Q: The target is a MarR family winged helix-turn-helix transcriptional regulator from Angelakisella massiliensis.

Target sequence: MDTQALTKEMMGTFPLLFKLVFQPCGCDTPLPTTQMQALLLLSLQGPMNMTQLASRLMISKQQLTKIAEALVEKELIERVGHTANRRVIFLSLTAQGHHFLQHQLDQKAASLSAFLALLSEEEQKTILEAFQILQSTLKRMNTTTEF

Starting minibinder: PSEQERVIELAEAALRKFADDPIARIFFKFGIKLLRENPDDEESIDFLIYAIMFFIIYDQKNQ

Predicted starting complex, target first:
């Protein structure tokens, strides 16, 4: 098998798989974009106060107040006080907030999982090994070449 | 431009958090480059948001 034949198969296959996984009807998020971004930032960087979060999101504190109220009402974040200093209030991701993020990823994976379930266990193993080779190749390129 | 810049800030925060993962570095460096070169590209935004969610969840499962 030559490289050109493999290239042709991959170029024809990857766009179809991408559309299968990331079609809008299977990938829609129920949150407004900035609310989602606030949630992700709290997940990445941990609890932070209103001023910190507004600065990171590049929005006004007034805009953030509305976003935080909406997210607290949805129980995706909570206000956490410091017992030694009650003036210090942080916004923190709740367990429901963590589960919401998991669910969003699971919805994107569902179409791919249903597609993979059409394969035999041997076929799934072969696909897994192929993707592991691709990941290993990408890792080697990252150590010698910039993207 | 403010949407693009917020997404880049999120991706840079993710890059710092997952710096030890070579695949994460590839995702975020490449995605940031694409978004800076094509600021209005909704696919680059979706790519980065997906990557951030993926690595957040992956990190939680490995803890």
């Amino acid at each position: 098998m030559d490289t050109q034949a493999l290239t042709k198969e991959m170029m024809g296959t990857f766009p179809l798989l991408f559309k299968l996984v990331f079609q809008p009807c299977g990938c829609d998020t129920p949150l407004p974009t900035t609310q989602m971004q606030a949630l992700l930032l709290l997940s990445l960087q941990g609890p932070m106060n209103m001023t910190q979060l507004a600065s990171r999101l590049m929005i006004s504190k007034q805009q953030l107040t509305k976003i935080a109220e909406a997210l607290v009402e949805k129980e995706l974040i909570e206000r956490v006080g410091h017992t030694a200093n009650r003036r210090v209030i942080f916004l923190s991701l709740t367990a429901q907030g963590h589960h919401f993020l998991q669910h969003q990823l699971d919805q994107k994976a569902a179409s791919l999982s249903a597609f993979l379930a059409l394969l035999s266990e041997e076929e799934q193993k072969t696909i897994l090994e192929a993707f592991q080779i691709l990941q290993s190749t990408l890792k080697r390129m990252n150590t010698t070449t910039e993207f | 431009p403010s949407e693009q810049e917020r997404v880049i800030e999120l991706a840079e925060a993710a890059l710092r958090k997952f710096a030890d993962d070579p695949i994460a570095r590839i995702f975020f460096k490449f995605g940031i480059k694409l978004l800076r070169e094509n600021p209005d590209d909704e696919e680059s935004i979706d790519f980065l948001i997906y990557a951030i969610m993926f690595f957040i969840i992956y990190d939680q499962k490995n803890q």

All structures and binding effects here are predictions from modelled interfaces, not measurements.

What does the binder mutation I57V do?

A: I57, on helix 3, rests against the target's L101, Q102 and L105. The mutant ranks better and becomes the parent, the design that further mutations build on. Valine keeps the same partners, and the binder's F30 gains contact with target F147. The smaller side chain may fit more comfortably.

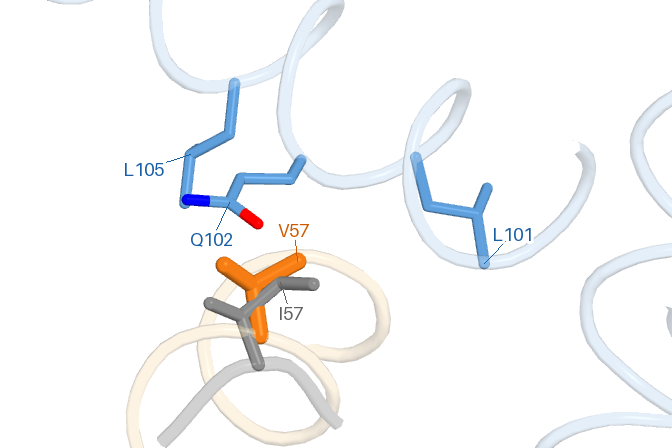
I57V beside target L101, Q102 and L105, with the old side chain gray, the new one orange and target residues blue. The close-ups each come from a single predicted structure, whose polar contacts are dashed; a bond that most other predictions lack is treated as absent in the text.

Q: What about I26Q, on helix 2?

A: I26 touches the target's L138, K139, N142 and F147. Predicted affinity is about the same, so the parent stays. Glutamine makes no lasting contact, which suggests that this patch contributes little.

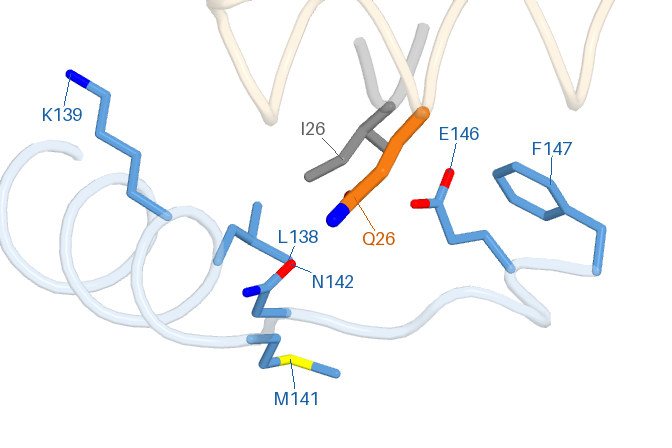
I26Q with target L138, K139, N142 and F147.

Q: And E5Q, on helix 1?

A: E5 lies against target M58. The mutant ranks level with the parent and is not kept. Glutamine meets M58 too, so the negative charge seems dispensable.

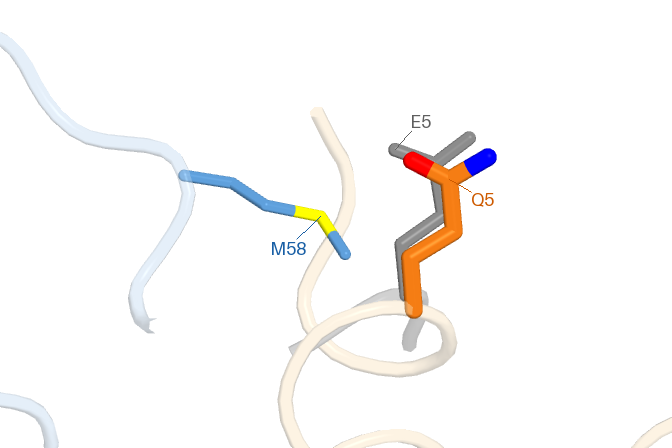
E5Q beside target M58.

Q: How does A13L/F27M fare?

A: A13, on helix 1, touches target Q45, while F27, on helix 2, has no consistent target partner. This mutant is expected to be a stronger binder, and both mutations carry forward. L13 still meets Q45, M27 also lacks a stable contact, and the binder's K61 now reaches target Q102. Leucine may cover more surface than alanine, but neither mutation can be credited alone.

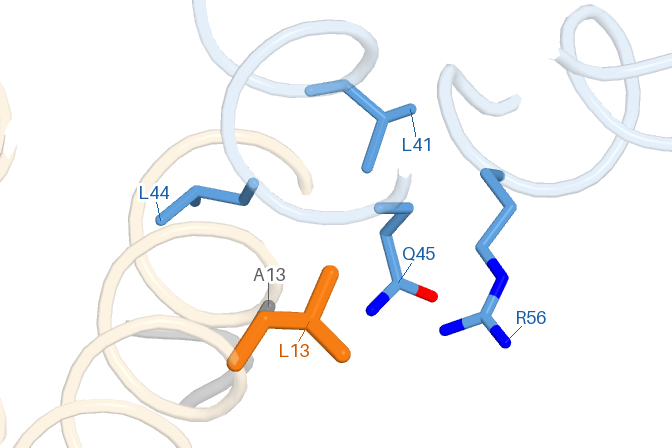
A13L among target L41, L44, Q45 and R56.

Q: What if E5 is shortened, with E5D?

A: The glutamate still leans on target M58. The mutation is expected to make little difference, and E5 stays. Aspartate holds that contact, as glutamine does, so the exact length appears unimportant too.

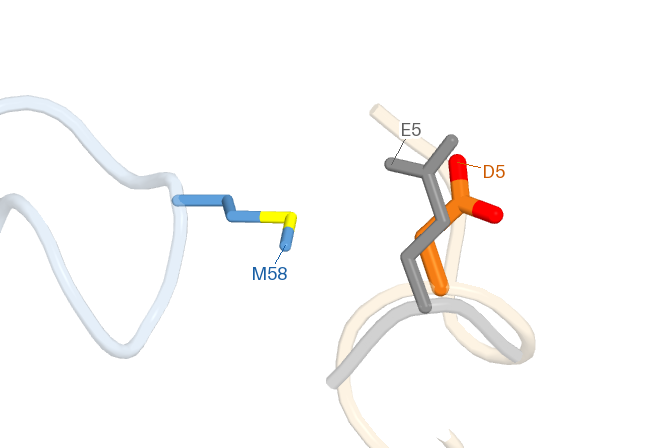
E5D next to target M58.

Q: What happens with M53A?

A: M53, on helix 3, sits against target Q104. Trimming it is expected to hurt, so the parent stands. Alanine touches target L105 instead, and the binder's I49 loses target L40. A methyl group probably leaves too much of this space empty.

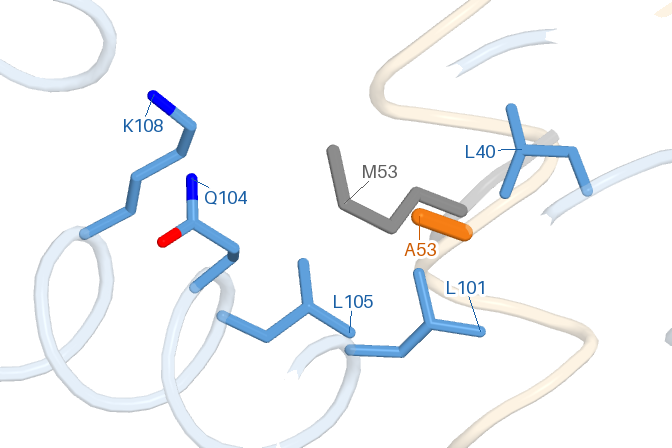
M53A with target L40, L101, Q104, L105 and K108.

Q: How about E3L, near the start of helix 1?

A: E3 contacts target T33. The mutant ranks worse and is dropped. Leucine only grazes target Q37; elsewhere, the binder's L10 gains target L44 and its I26 loses target F147. A hydrophobic side chain with little to bury against may be a poor trade for a charged one.

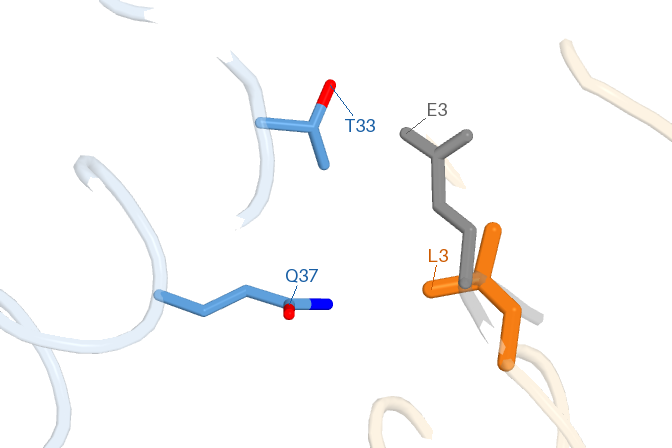
E3L near target T33 and Q37.

Q: What does I26M do?

A: In this parent, I26 meets the target's L138, N142 and F147. No real change in affinity is expected, and isoleucine stays. Methionine keeps L138 and N142, while the binder's K61 loses its contact with target Q102 and its salt bridge to target D106. With glutamine also neutral, position 26 looks tolerant.

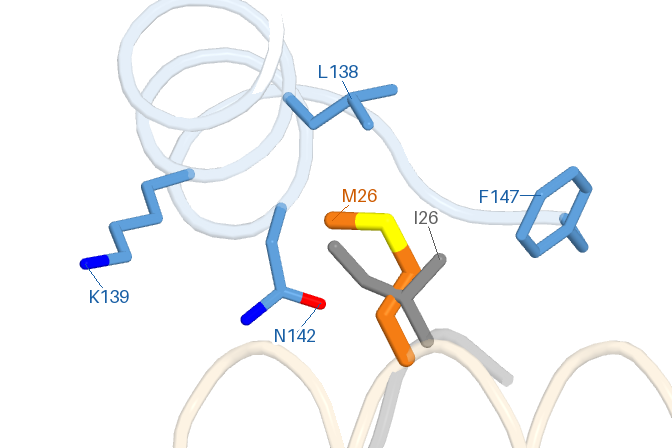
I26M with target L138, K139, N142 and F147.

Q: And I56F, on helix 3?

A: I56 nestles against the target's L40, S43 and L44. The mutant is expected to be a much weaker binder and is discarded. Phenylalanine retains S43 but trades the leucines for target H98 and L101. The ring is probably too bulky for isoleucine's spot and has to point elsewhere.

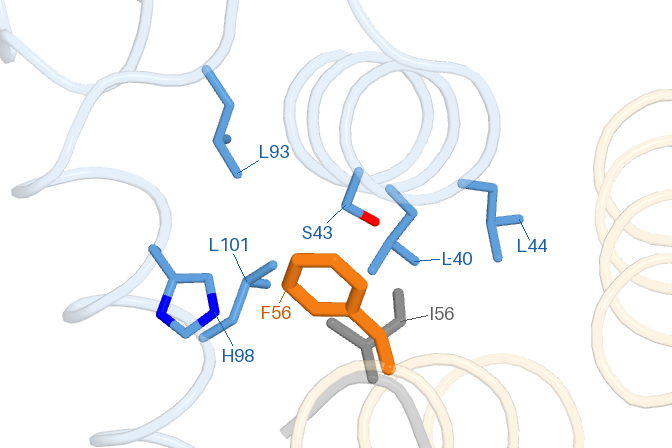
I56F among target L40, S43, L44, H98 and L101.

Q: What comes of L10Y?

A: L10, on helix 1, lies across the target's Q37, L40 and L41. Tyrosine is expected to reduce affinity sharply, so leucine remains. Y10 hydrogen-bonds to Q37 and keeps L41 but loses L40, while the binder's K17 gains a hydrogen bond to the backbone of target S43. The new polar contacts apparently cannot make up for a large ring's poorer fit.

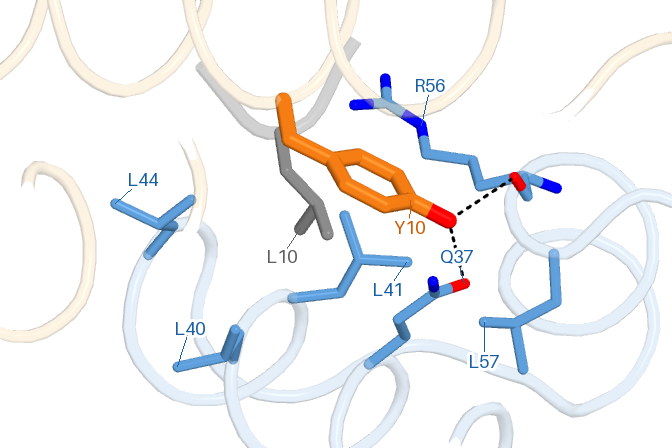
L10Y with target Q37, L40, L41 and L44.

Q: How does E3D compare with the parent?

A: E3's partner is again target T33. The two designs rank about equally, and the parent is retained. Aspartate just brushes target T33 and Q37, and the binder's R6 settles against Q37. Set beside E3L, this suggests that an acidic or polar character matters more here than close contact.

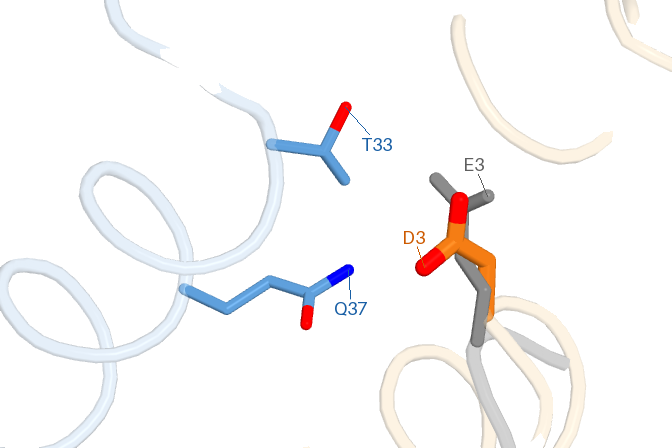
E3D near target T33 and Q37.

Q: What about A14F/R25N?

A: A14, on helix 1, sits against target L44, and R25, on helix 2, skims target N142. The pair ranks far worse and is not kept. The mutant cannot be placed reliably on the target, so its contacts are unknown. A ring in place of alanine could collide with L44, though R25N may share the blame.

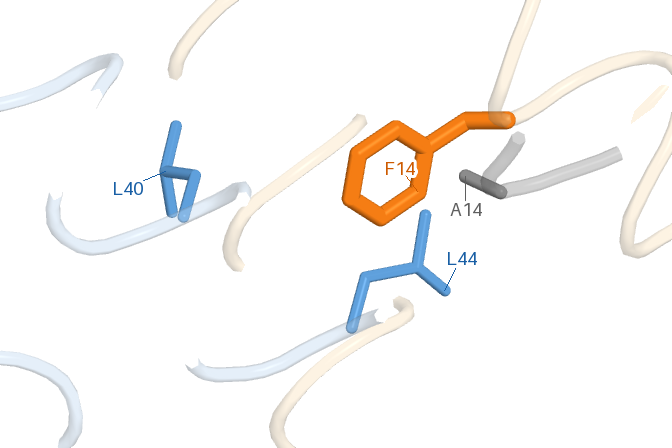
A14F beside target L40 and L44.

Q: And L10F/K61N?

A: L10 touches the target's Q37, L40 and L41, while K61, on helix 3, meets target Q102 and forms a salt bridge with target D106. Together the mutations are expected to hurt, and neither carries forward. F10 keeps leucine's partners, and N61 hydrogen-bonds to Q102 without the salt bridge. Despite gains elsewhere, including a salt bridge from binder K29 to target E146, the binder's R6 loses target Q37 and L57, and its A14 loses target L44. The ring may shift helix 1, but the two effects cannot be separated here.

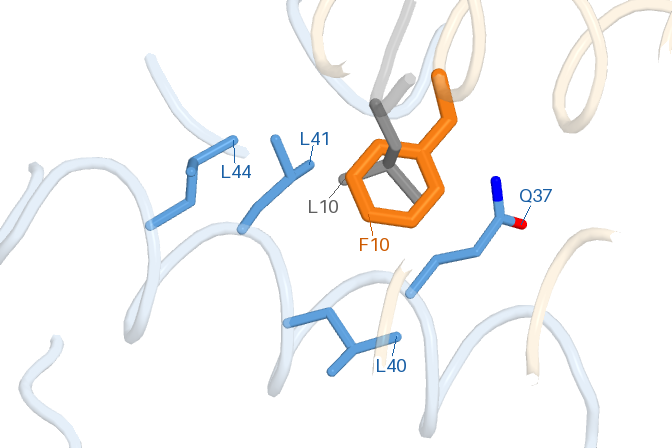
L10F among target Q37, L40, L41 and L44.

Q: What does restoring isoleucine with V57I do?

A: V57 contacts the target's L101, Q102 and L105. The reversal ranks worse, so valine stays. Isoleucine has the same neighbors, but the binder's K61 loses target Q102 and D106, while its I23 gains target L138. Both comparisons favor valine, perhaps because the extra carbon crowds this end of helix 3.

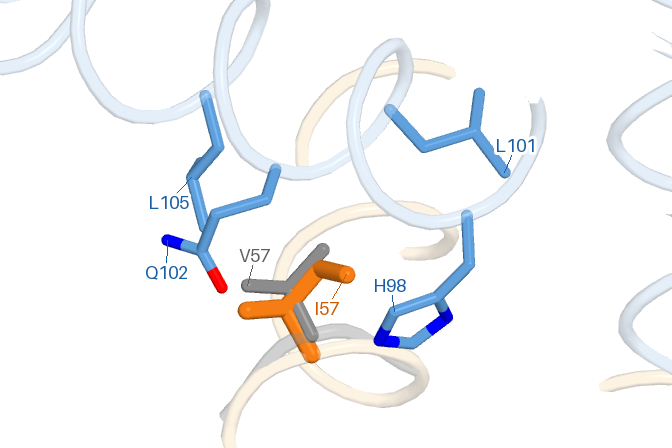
V57I with target H98, L101, Q102 and L105.

Q: What is the effect of K17A?

A: K17, on helix 1, makes only glancing contact with target S43 and L44. The mutation is expected neither to help nor to hurt, and is left out. Alanine faintly touches L44, and the binder's K61 again loses target Q102 and D106. Neither lysine's contacts seem essential.

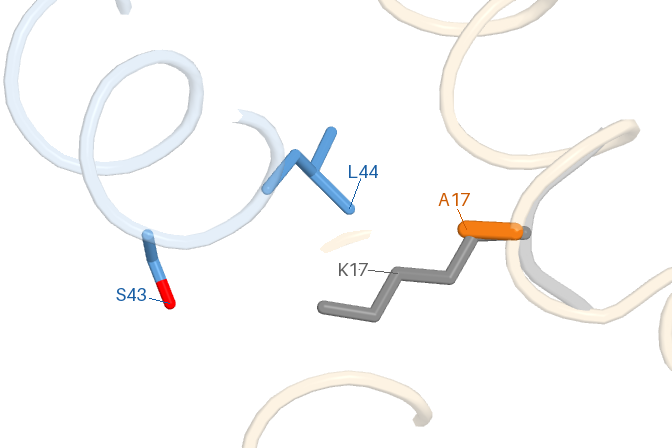
K17A beside target S43 and L44.

Q: How does M53L turn out?

A: M53 rests on target Q104. Leucine is expected to enhance affinity, and this mutant becomes the parent. L53 spans the target's L101, Q104 and L105, although the binder's V57 gives up L101 and its K61 no longer lies against target Q102. Leucine's forked tip probably fills this hydrophobic space better than methionine or alanine.

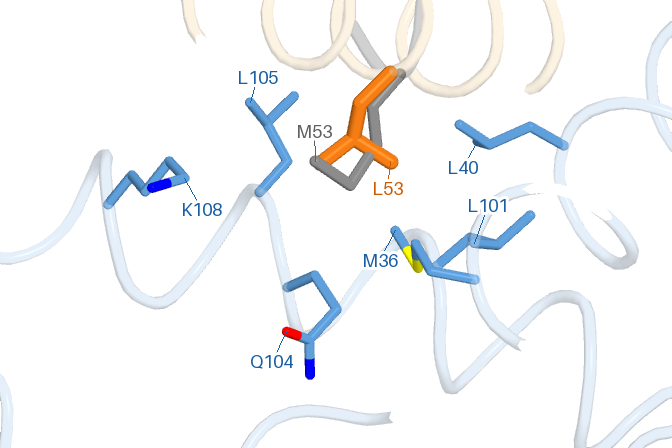
M53L among target M36, L40, L101, Q104 and L105.

Q: And L53V, at the same position?

A: L53 starts with those contacts to target L101, Q104 and L105. The valine mutant is expected to be a weaker binder, so leucine is retained. V53 touches target L40 and L105, and the binder's I56 loses L40. Like alanine, valine seems too short to reach L101 and Q104.

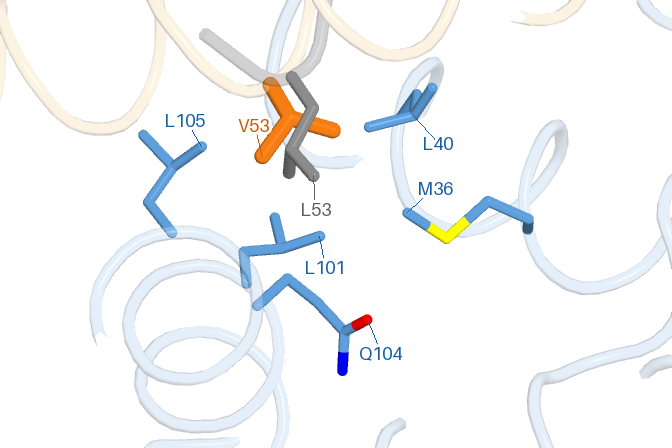
L53V with target M36, L40, L101, Q104 and L105.

Q: What does L10F do by itself?

A: L10 still covers the target's Q37, L40 and L41. This mutant ranks far worse and is set aside. Phenylalanine keeps those partners and adds target L44, and some packing appears elsewhere. However, the binder loses R6's hydrogen bond to target Q37, E9's salt bridge to target R56 and E5's contact with target M58. The ring likely pushes helix 1 out of position, at a cost the added contacts do not repay.

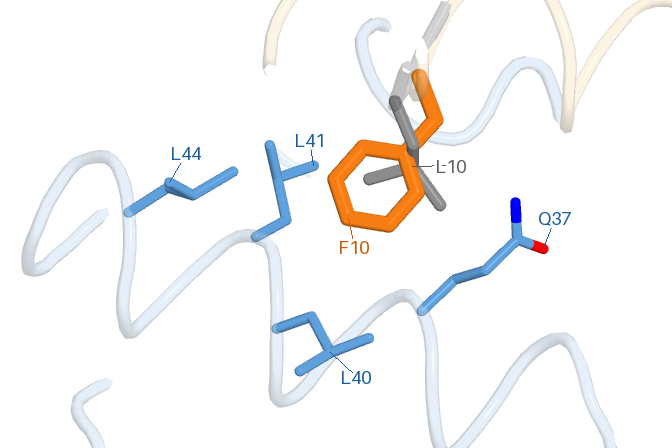
L10F beside target Q37, L40, L41 and L44.

Q: What about I49M, on helix 3?

A: I49 touches target L40. The mutation is expected to help and is kept. Methionine holds L40 and extends to target Q37, while the binder's F18 regains target L44 and its V57 regains target L101. A longer, flexible side chain may reach farther without displacing its neighbors.

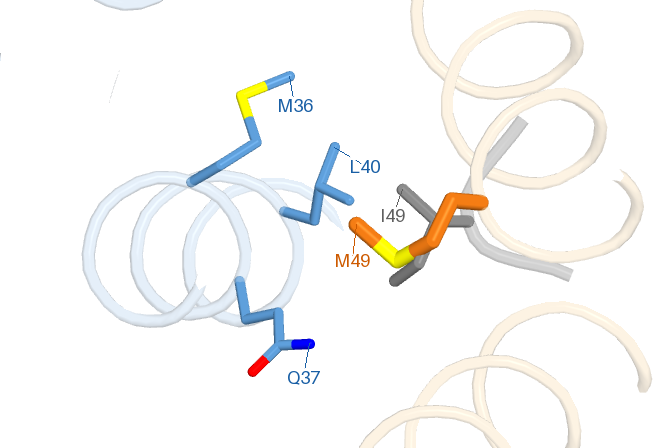
I49M with target M36, Q37 and L40.

Q: Which design is best overall?

A: The one carrying A13L/F27M/I49M/M53L/I57V. It ranks far better than the starting design, and its interface is predicted with confidence.

Final sequence: PSEQERVIELAELALRKFADDPIARIMFKFGIKLLRENPDDEESIDFLMYAILFFIVYDQKNQ

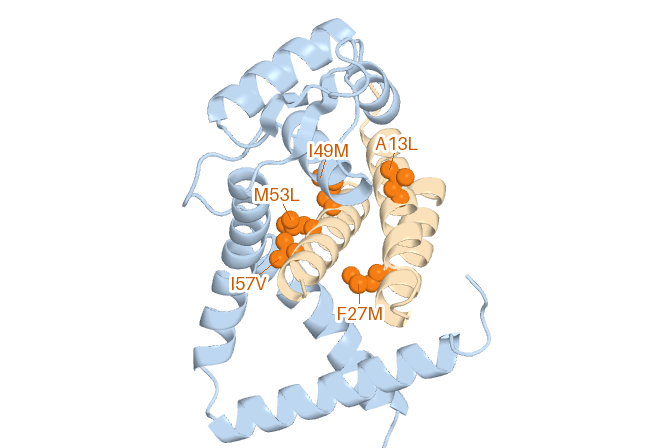
The whole final complex, with the target pale blue, the binder pale orange and side chains that differ from the start as orange spheres.

Q: What does this target want from a binder?

A: The predictions favor well-sized, nonaromatic hydrophobic side chains on helices 1 and 3, facing the target's L40, L41 and L44 and its L101 and L105. On the binder, that means leucine at 10 and 53, methionine at 49, isoleucine at 56 and valine at 57. L13 and M27 are supported only as a pair, and the case for keeping A14 small also rests on a double mutant.

Polar contacts border this modelled core. Binder R6 hydrogen-bonds to target Q37, binder E9 pairs with target R56, and binder Q60 hydrogen-bonds to target H98. These look worth preserving, though none is mutated directly. Binder positions 5, 17 and 26 tolerate the substitutions tried.

The predictions argue against aromatic rings at binder positions 10 and 56, and possibly 14, as well as short side chains at 53, isoleucine at 57 and leucine in place of the acidic residue at 3.